Substitutions in a minibinder against a DUF1922 domain-containing protein

The target was a DUF1922 domain-containing protein from an unclassified Candidatus Bathyarchaeota archaeon.

Target sequence: MGAALSLGRYIVFICPRCGMPRYAREGQKTAKCLYCGFRISLNPLKVRILLRTESSRIAREAVEKYKAKSLPHRKKYFG

Starting binder sequence: GPSPEALLMALSPRQHKRMIRMLKRFLRRMRRQGASKRRIRREFRRFIRRMPPLFRAVLRANRDAYLAALLEMYENGEDDDGYFNN

This is the structural model for those sequences.
């Protein structure tokens, strides 16, 4: 390969401690979980990667979509 | 073919854990054999061919990332499975 041109990929991943999603640029070695503070190794053998994409918009939308899935459910009606 | 993004999302959490366990077993085998990085690269191609079809498709679409991760763990002597123990 000639030039070291990167497509600027982003990864969407799941914190192994609390399960909350985040995205970061591919190539970054670690990221801190924004919810529980766990220092996440961004090695695909150590963290679940949901998505790899060239688009930061798609990565952010995937995080938001996954968070909506993972948010506390609405209180059930008691009655 | 399907995009790398679609293939990663196709794996259930249990399928993903299973695939990772198989990759870590491959890594331990390479360590026991004292394999060079060149041999690991060659043997990884064979390993991928023998995977279940969905795992094979995922690994082929993301080969560079998984091979780099395997080589990093091999070089560093790491085989901590803590992330996927639950």

All structures and changes in binding described here were predicted by computation, and none was measured.

The first design changed Ile20 to Lys in helix 2 of the binder, where the isoleucine lay against target Leu45. The substitution was predicted to be damaging, and the starting sequence remained the incumbent. The lysine could not be placed reliably in the model, but a charged side chain is probably a poor replacement for a hydrophobic one beside a leucine.

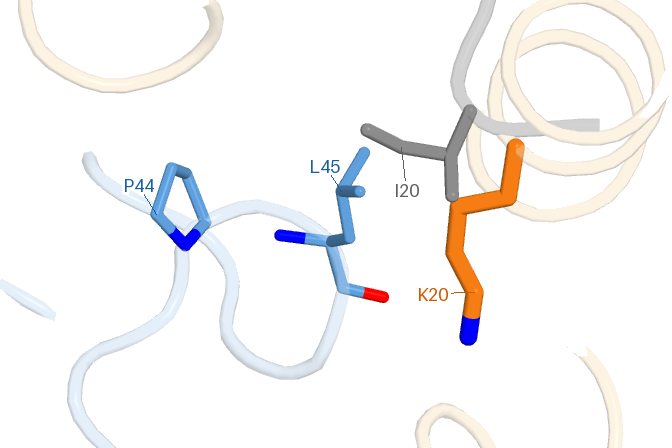
Ile20 to Lys beside target Pro44 and Leu45, with the old side chain in gray, the new one in orange and target residues in blue. Only one of the repeated predictions is pictured each time, with dashes for its possible hydrogen bonds; only those that persist from model to model count as bonds in the text.

The second design combined Leu11 to Ile and Phe84 to Leu, both in loops, with Ala61 to Leu in helix 4. Leu11 grazed target Arg48, Ala61 grazed target Arg52, and Phe84 had no consistent partner. Predicted affinity was essentially unchanged, and none of the three was kept. Ile11 made a backbone hydrogen bond to target Arg48, but neither new leucine engaged the target more than its predecessor, which may explain the indifference.

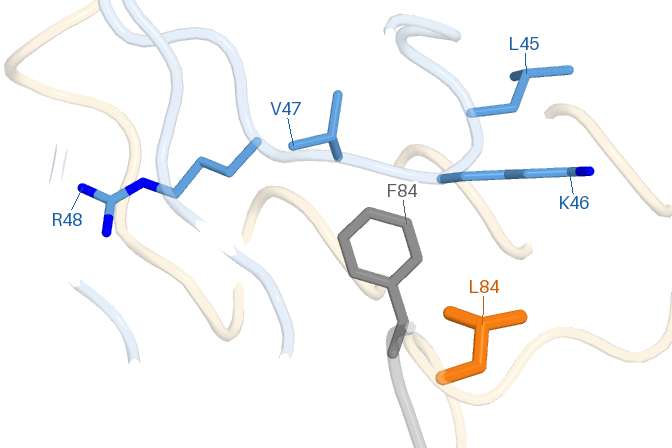
Phe84 to Leu, with target Leu45, Lys46, Val47 and Arg48.

Next came Lys24 to Tyr in helix 2 and Ala65 to Met in helix 4. The lysine had only brushed target Leu45, and the alanine scarcely reached target Glu26, Pro44 and Arg52. The pair was expected to enhance affinity greatly, and this design became the incumbent. Tyr24 rested on target Leu45 and hydrogen-bonded to its backbone, while Met65 settled against target Pro44, Ile49 and Arg52. Both side chains plausibly turned a marginal contact into buried surface, although this design alone could not divide the credit.

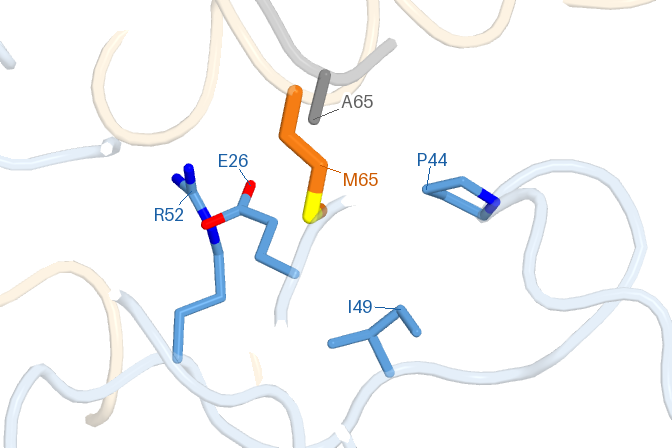
Ala65 to Met, with target Glu26, Pro44, Ile49 and Arg52.

On that background, Glu5 to Leu altered a helix 1 residue that lay against Leu51 in a target strand. It was computed to be unfavorable and was dropped. The leucine touched both Leu51 and Arg52 of the target, while binder Leu8 lost its backbone hydrogen bond to target Arg48. The position may be exposed enough to prefer a polar group, despite its hydrophobic neighbor.

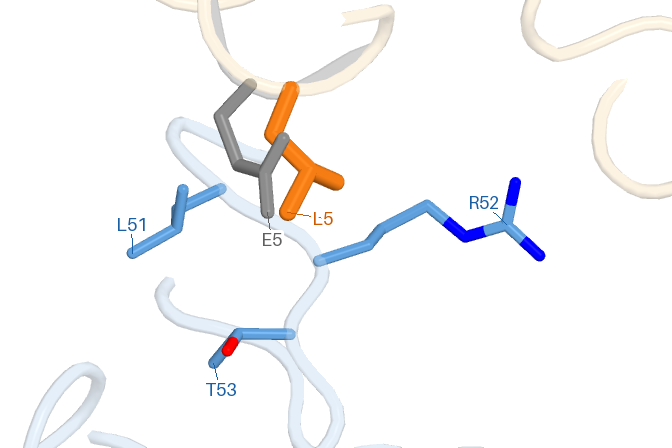
Glu5 to Leu, with target Leu51, Arg52 and Thr53.

Glu5 to His was then paired with Met65 to Ser, replacing the glutamate on target Leu51 and the methionine on target Pro44, Ile49 and Arg52. This design was expected to reduce affinity sharply, so the incumbent stood. His5 still met target Leu51, whereas Ser65 offered a hydrogen bond to target Arg52 in place of all the methionine's packing. That lost packing was the likelier cause, though the histidine may have contributed.

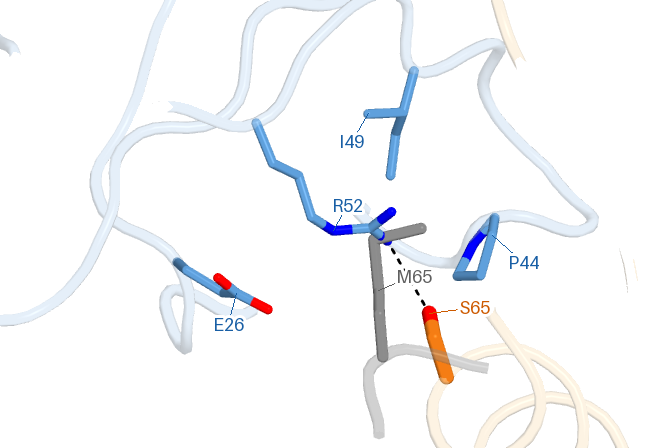
Met65 to Ser, with target Glu26, Pro44, Ile49 and Arg52.

In helix 2, His16 to Gln replaced a ring that leaned on target Arg48. The substitution was predicted to be tolerated, without benefit, and was not retained. The glutamine stayed against the arginine and hydrogen-bonded to it, but binder Leu8 lost its backbone bond to that residue and binder Met65 parted from target Ile49. The gains and losses may have cancelled.

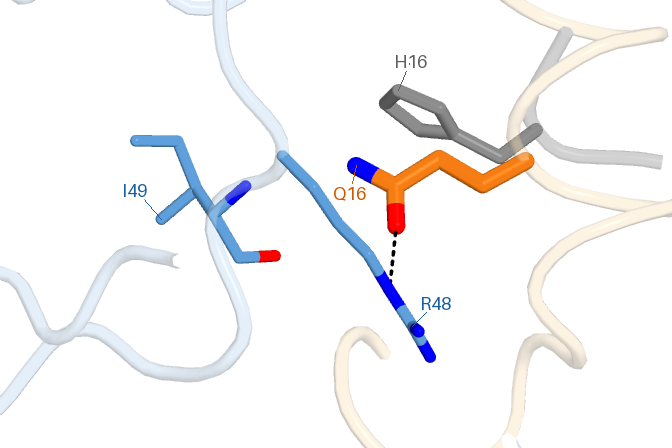
His16 to Gln, with target Arg48 and Ile49.

Met73 to Arg changed a helix 4 residue that sat against target Asn43 and Leu45. The result was computed to be unfavorable, and the methionine stayed. The arginine still reached target Leu45, but brought its positive charge close to target Lys46. Repulsion between them was a reasonable explanation.

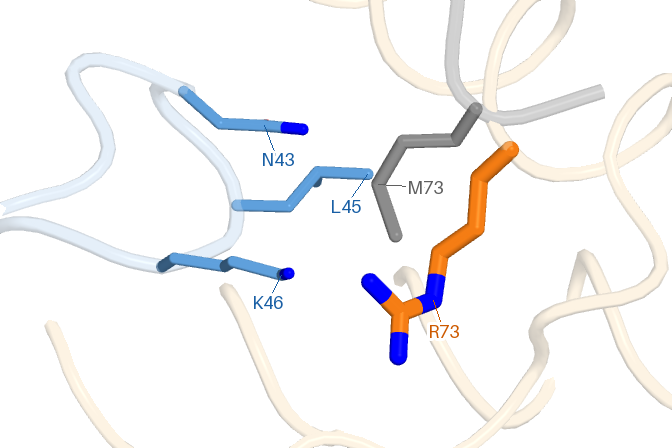
Met73 to Arg, with target Asn43, Leu45 and Lys46.

The following design carried Met9 to Ile in helix 1 and Asp64 to Ile in helix 4. Met9 made only glancing contact with target Arg48 and Leu50, and Asp64 had no stable partner. Together they were predicted to be damaging and were set aside. Ile9 met target Leu51, while Ile64 remained unengaged. Binder Leu8 lost its hold on target Arg48 and Leu50, and binder Met65 its contact with target Ile49, suggesting a less favorable seating that could not be assigned to either substitution.

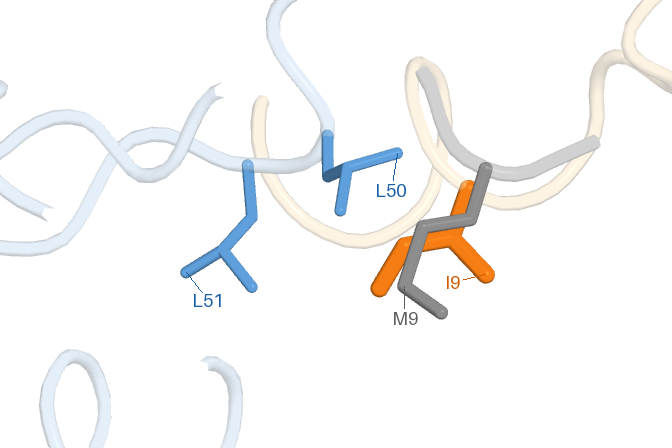
Met9 to Ile, with target Leu50 and Leu51.

Asp64 to Ile appeared again, now with Met65 to Glu, so that the unengaged aspartate changed alongside the methionine spanning target Pro44, Ile49 and Arg52. The combination was expected to reduce affinity and was not carried forward. Ile64 found no partner, and Glu65 lay against target Arg52 alone, without forming a salt bridge. As with serine, a polar residue at 65 had given up the proline and isoleucine contacts, which suggested that this site favors a nonpolar chain, although Ile64 could have shared the blame.

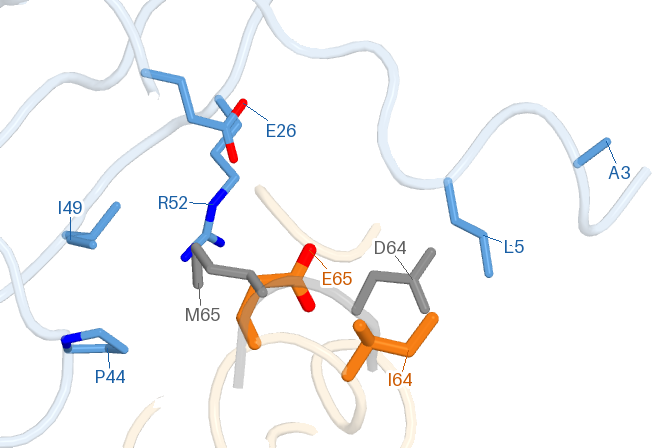
Met65 to Glu and Asp64 to Ile, with target residues including Glu26, Pro44, Ile49 and Arg52.

Met9 to Ile was next combined with Ala69 to Tyr in helix 4. The methionine skimmed target Arg48 and Leu50, while the alanine touched target Pro44 and made a backbone hydrogen bond to target Asn43. The pair was computed to be neutral, leaving the incumbent in place. Ile9 lay on target Leu50, and Tyr69 covered target Asn43 and Pro44 and hydrogen-bonded to the backbone of target Leu42. These additions may have been offset by losses, including the contacts of binder Met65 with target Ile49 and binder Met73 with target Asn43.

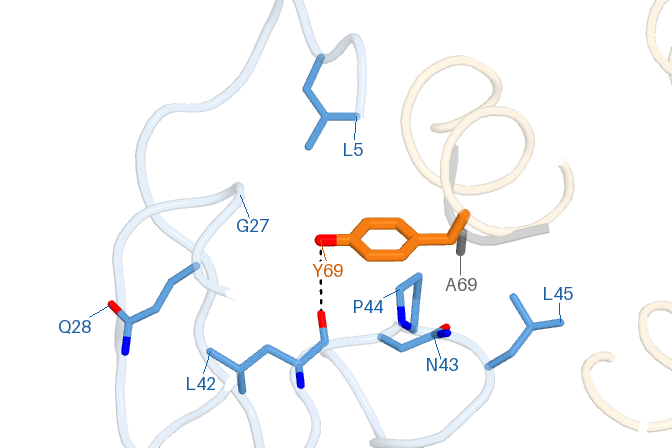
Ala69 to Tyr, with target residues including Leu42, Asn43, Pro44 and Leu45.

Glu5 to Asp shortened the acidic side chain resting on target Leu51. It was predicted to be tolerated but no better, and was not adopted. The aspartate preserved that contact and added a hydrogen bond to the backbone of target Arg52. Such a bond competes with water, which may be why it made little difference.

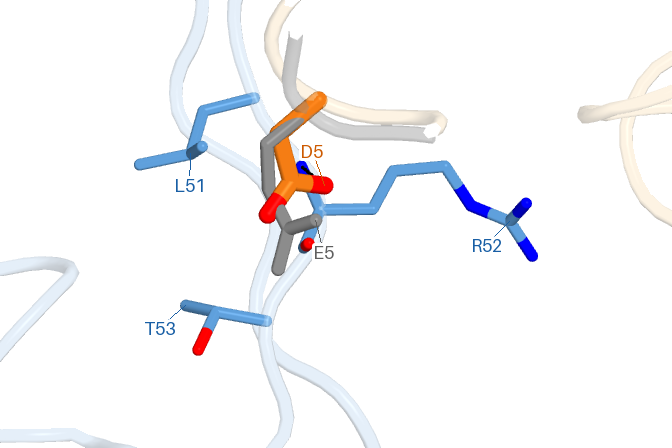
Glu5 to Asp, with target Leu51, Arg52 and Thr53.

Ala69 to Gly removed the methyl group against target Pro44, at the residue whose backbone bonded to target Asn43. This substitution was predicted to be advantageous and gave the new incumbent. The glycine kept the hydrogen bond but lost the proline contact, and binder Asp64 came near the like charge of target Glu26. These contacts did not explain the gain, particularly as glycine usually destabilizes a helix. Simple crowding was also doubtful, since a design with tyrosine here had been tolerated.

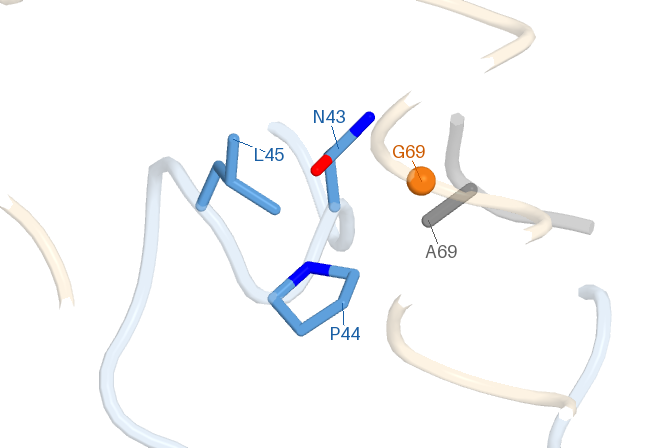
Ala69 to Gly, with target Asn43, Pro44 and Leu45.

Phe84 to Tyr added a hydroxyl to a loop residue that, in this incumbent, lay across target Leu45, Lys46 and Val47. Computed affinity stayed about the same, and the phenylalanine was retained. The tyrosine only skirted those residues and target Arg48, so packing from this end of the binder probably contributed little.

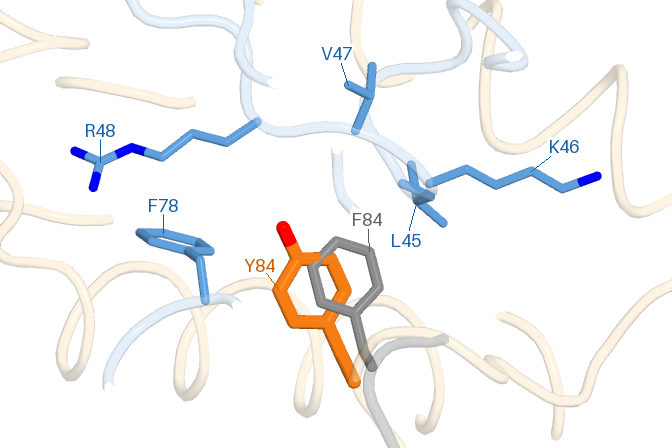
Phe84 to Tyr, with target Leu45, Lys46, Val47, Arg48 and Phe78.

Three substitutions then came together: Glu5 to Asn, His16 to Trp and Tyr24 to Trp. The glutamate now touched target Leu51 and Arg52, the histidine leaned on target Arg48, and the tyrosine held target Leu45 through packing and a hydrogen bond to its backbone. The set was computed to be favorable, and all three passed into the incumbent. Asn5 stayed on target Leu51 and bonded to the backbone of target Arg52, Trp16 covered target Val47 as well as Arg48, and Trp24 reproduced both of the tyrosine's interactions. The larger rings may have buried enough surface to outweigh the hydrogen bonds lost from binder Leu8 and Asn62, but no substitution was tested alone.

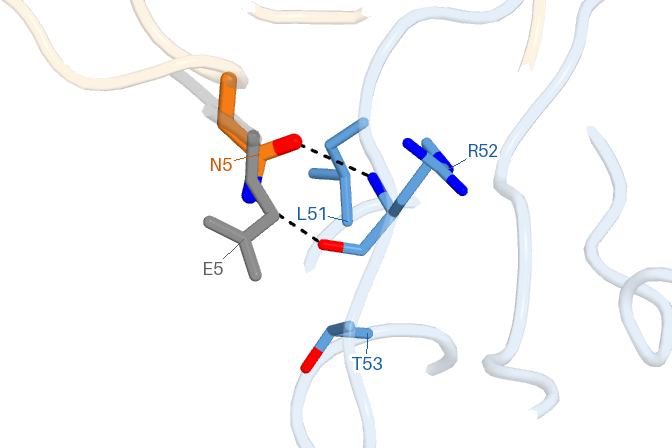
Glu5 to Asn, with target Leu51, Arg52 and Thr53.

Another design combined Trp24 to Val with Asp64 to Phe and Glu72 to Tyr in helix 4. Trp24 held target Leu45, Asp64 by now formed a salt bridge with target Arg52, and Glu72 paired with target Lys29 while hydrogen-bonding to target Asn43. These changes were expected to reduce affinity and were discarded. Val24 and Phe64 made no lasting contact, and Tyr72 hardly reached the glutamate's former partners. Valine was presumably too short to span the gap, and neither aromatic ring could replace a charge pair.

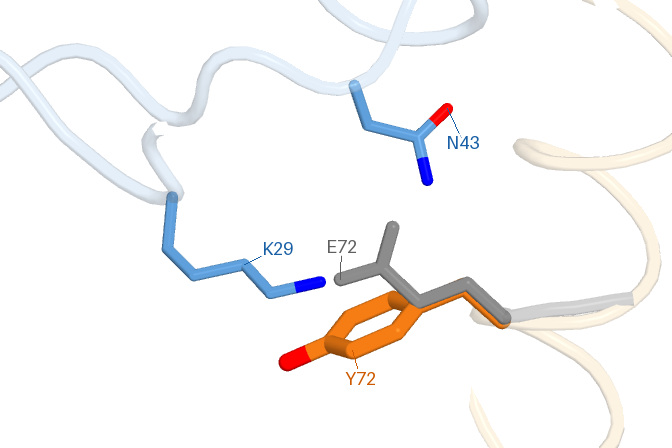
Glu72 to Tyr, with target Lys29 and Asn43.

Also in helix 4, Leu70 to Phe and Glu72 to Leu replaced the leucine against target Leu45 and the glutamate linked to target Lys29 and Asn43. The pair was predicted to be tolerated, with no gain to displace the incumbent. Phe70 stayed on target Leu45, although binder Leu23 lost contact with it, and Leu72 merely brushed target Asn43. Unless the phenylalanine compensated, the Glu72 salt bridge was worth little, which would point to positions 24 and 64 for the preceding loss.

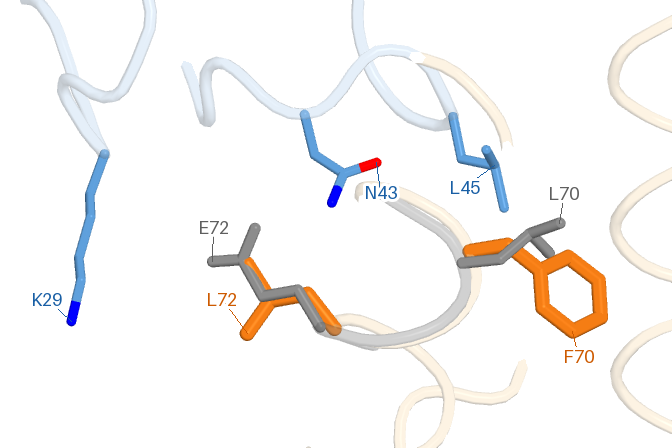
Glu72 to Leu and Leu70 to Phe, with target Lys29, Asn43 and Leu45.

The best design overall differed from the start by Glu5 to Asn, His16 to Trp, Lys24 to Trp, Ala65 to Met and Ala69 to Gly. Its interface was modelled with confidence, and its predicted binding was far better than that of the starting sequence.

Final binder sequence: GPSPNALLMALSPRQWKRMIRMLWRFLRRMRRQGASKRRIRREFRRFIRRMPPLFRAVLRANRDMYLAGLLEMYENGEDDDGYFNN

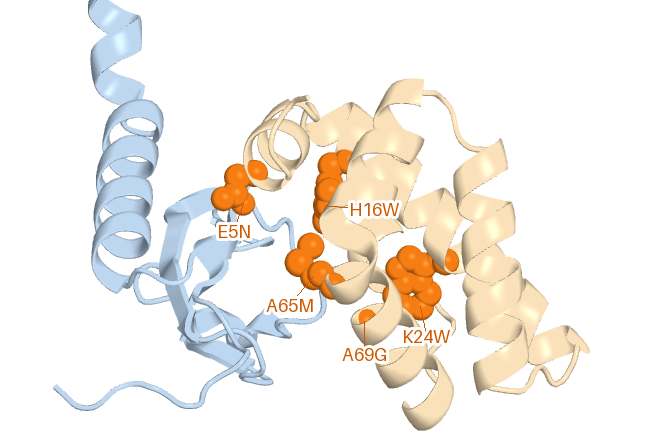
The final complex, with the target in pale blue, the binder in pale orange and the side chains that differ from the start as orange spheres.

The predictions favored a binder that surrounded the target loop from Asn43 to Ile49 with largely hydrophobic side chains. Binder Ile20, Leu23, Trp24 and Leu70 gathered around target Leu45, and position 24 was best served by an aromatic residue able to hydrogen-bond to that leucine's backbone. Position 65 favored a long nonpolar chain reaching target Pro44, Ile49 and Arg52, with binder Tyr66 also on the proline. Glycine was preferred over alanine at 69 for reasons that remained unclear. Tryptophan at 16, over target Val47 and Arg48, and a short polar residue at 5, along the target strand, belonged to the best combination, though their separate contributions were unresolved.

Around this core, binder Asp64, Glu72 and Glu78 paired with target Arg52, Lys29 and Lys46, respectively, and binder Tyr83 lay against target Pro16, Phe38 and Lys46. Binder Glu72 and Phe84 appeared replaceable. The predictions argued against positive charge at binder positions 20 and 73 and against leucine at 5, and, on the weaker evidence of combined substitutions, against polar residues at 65, a short side chain at 24 and hydrophobic replacements for Asp64.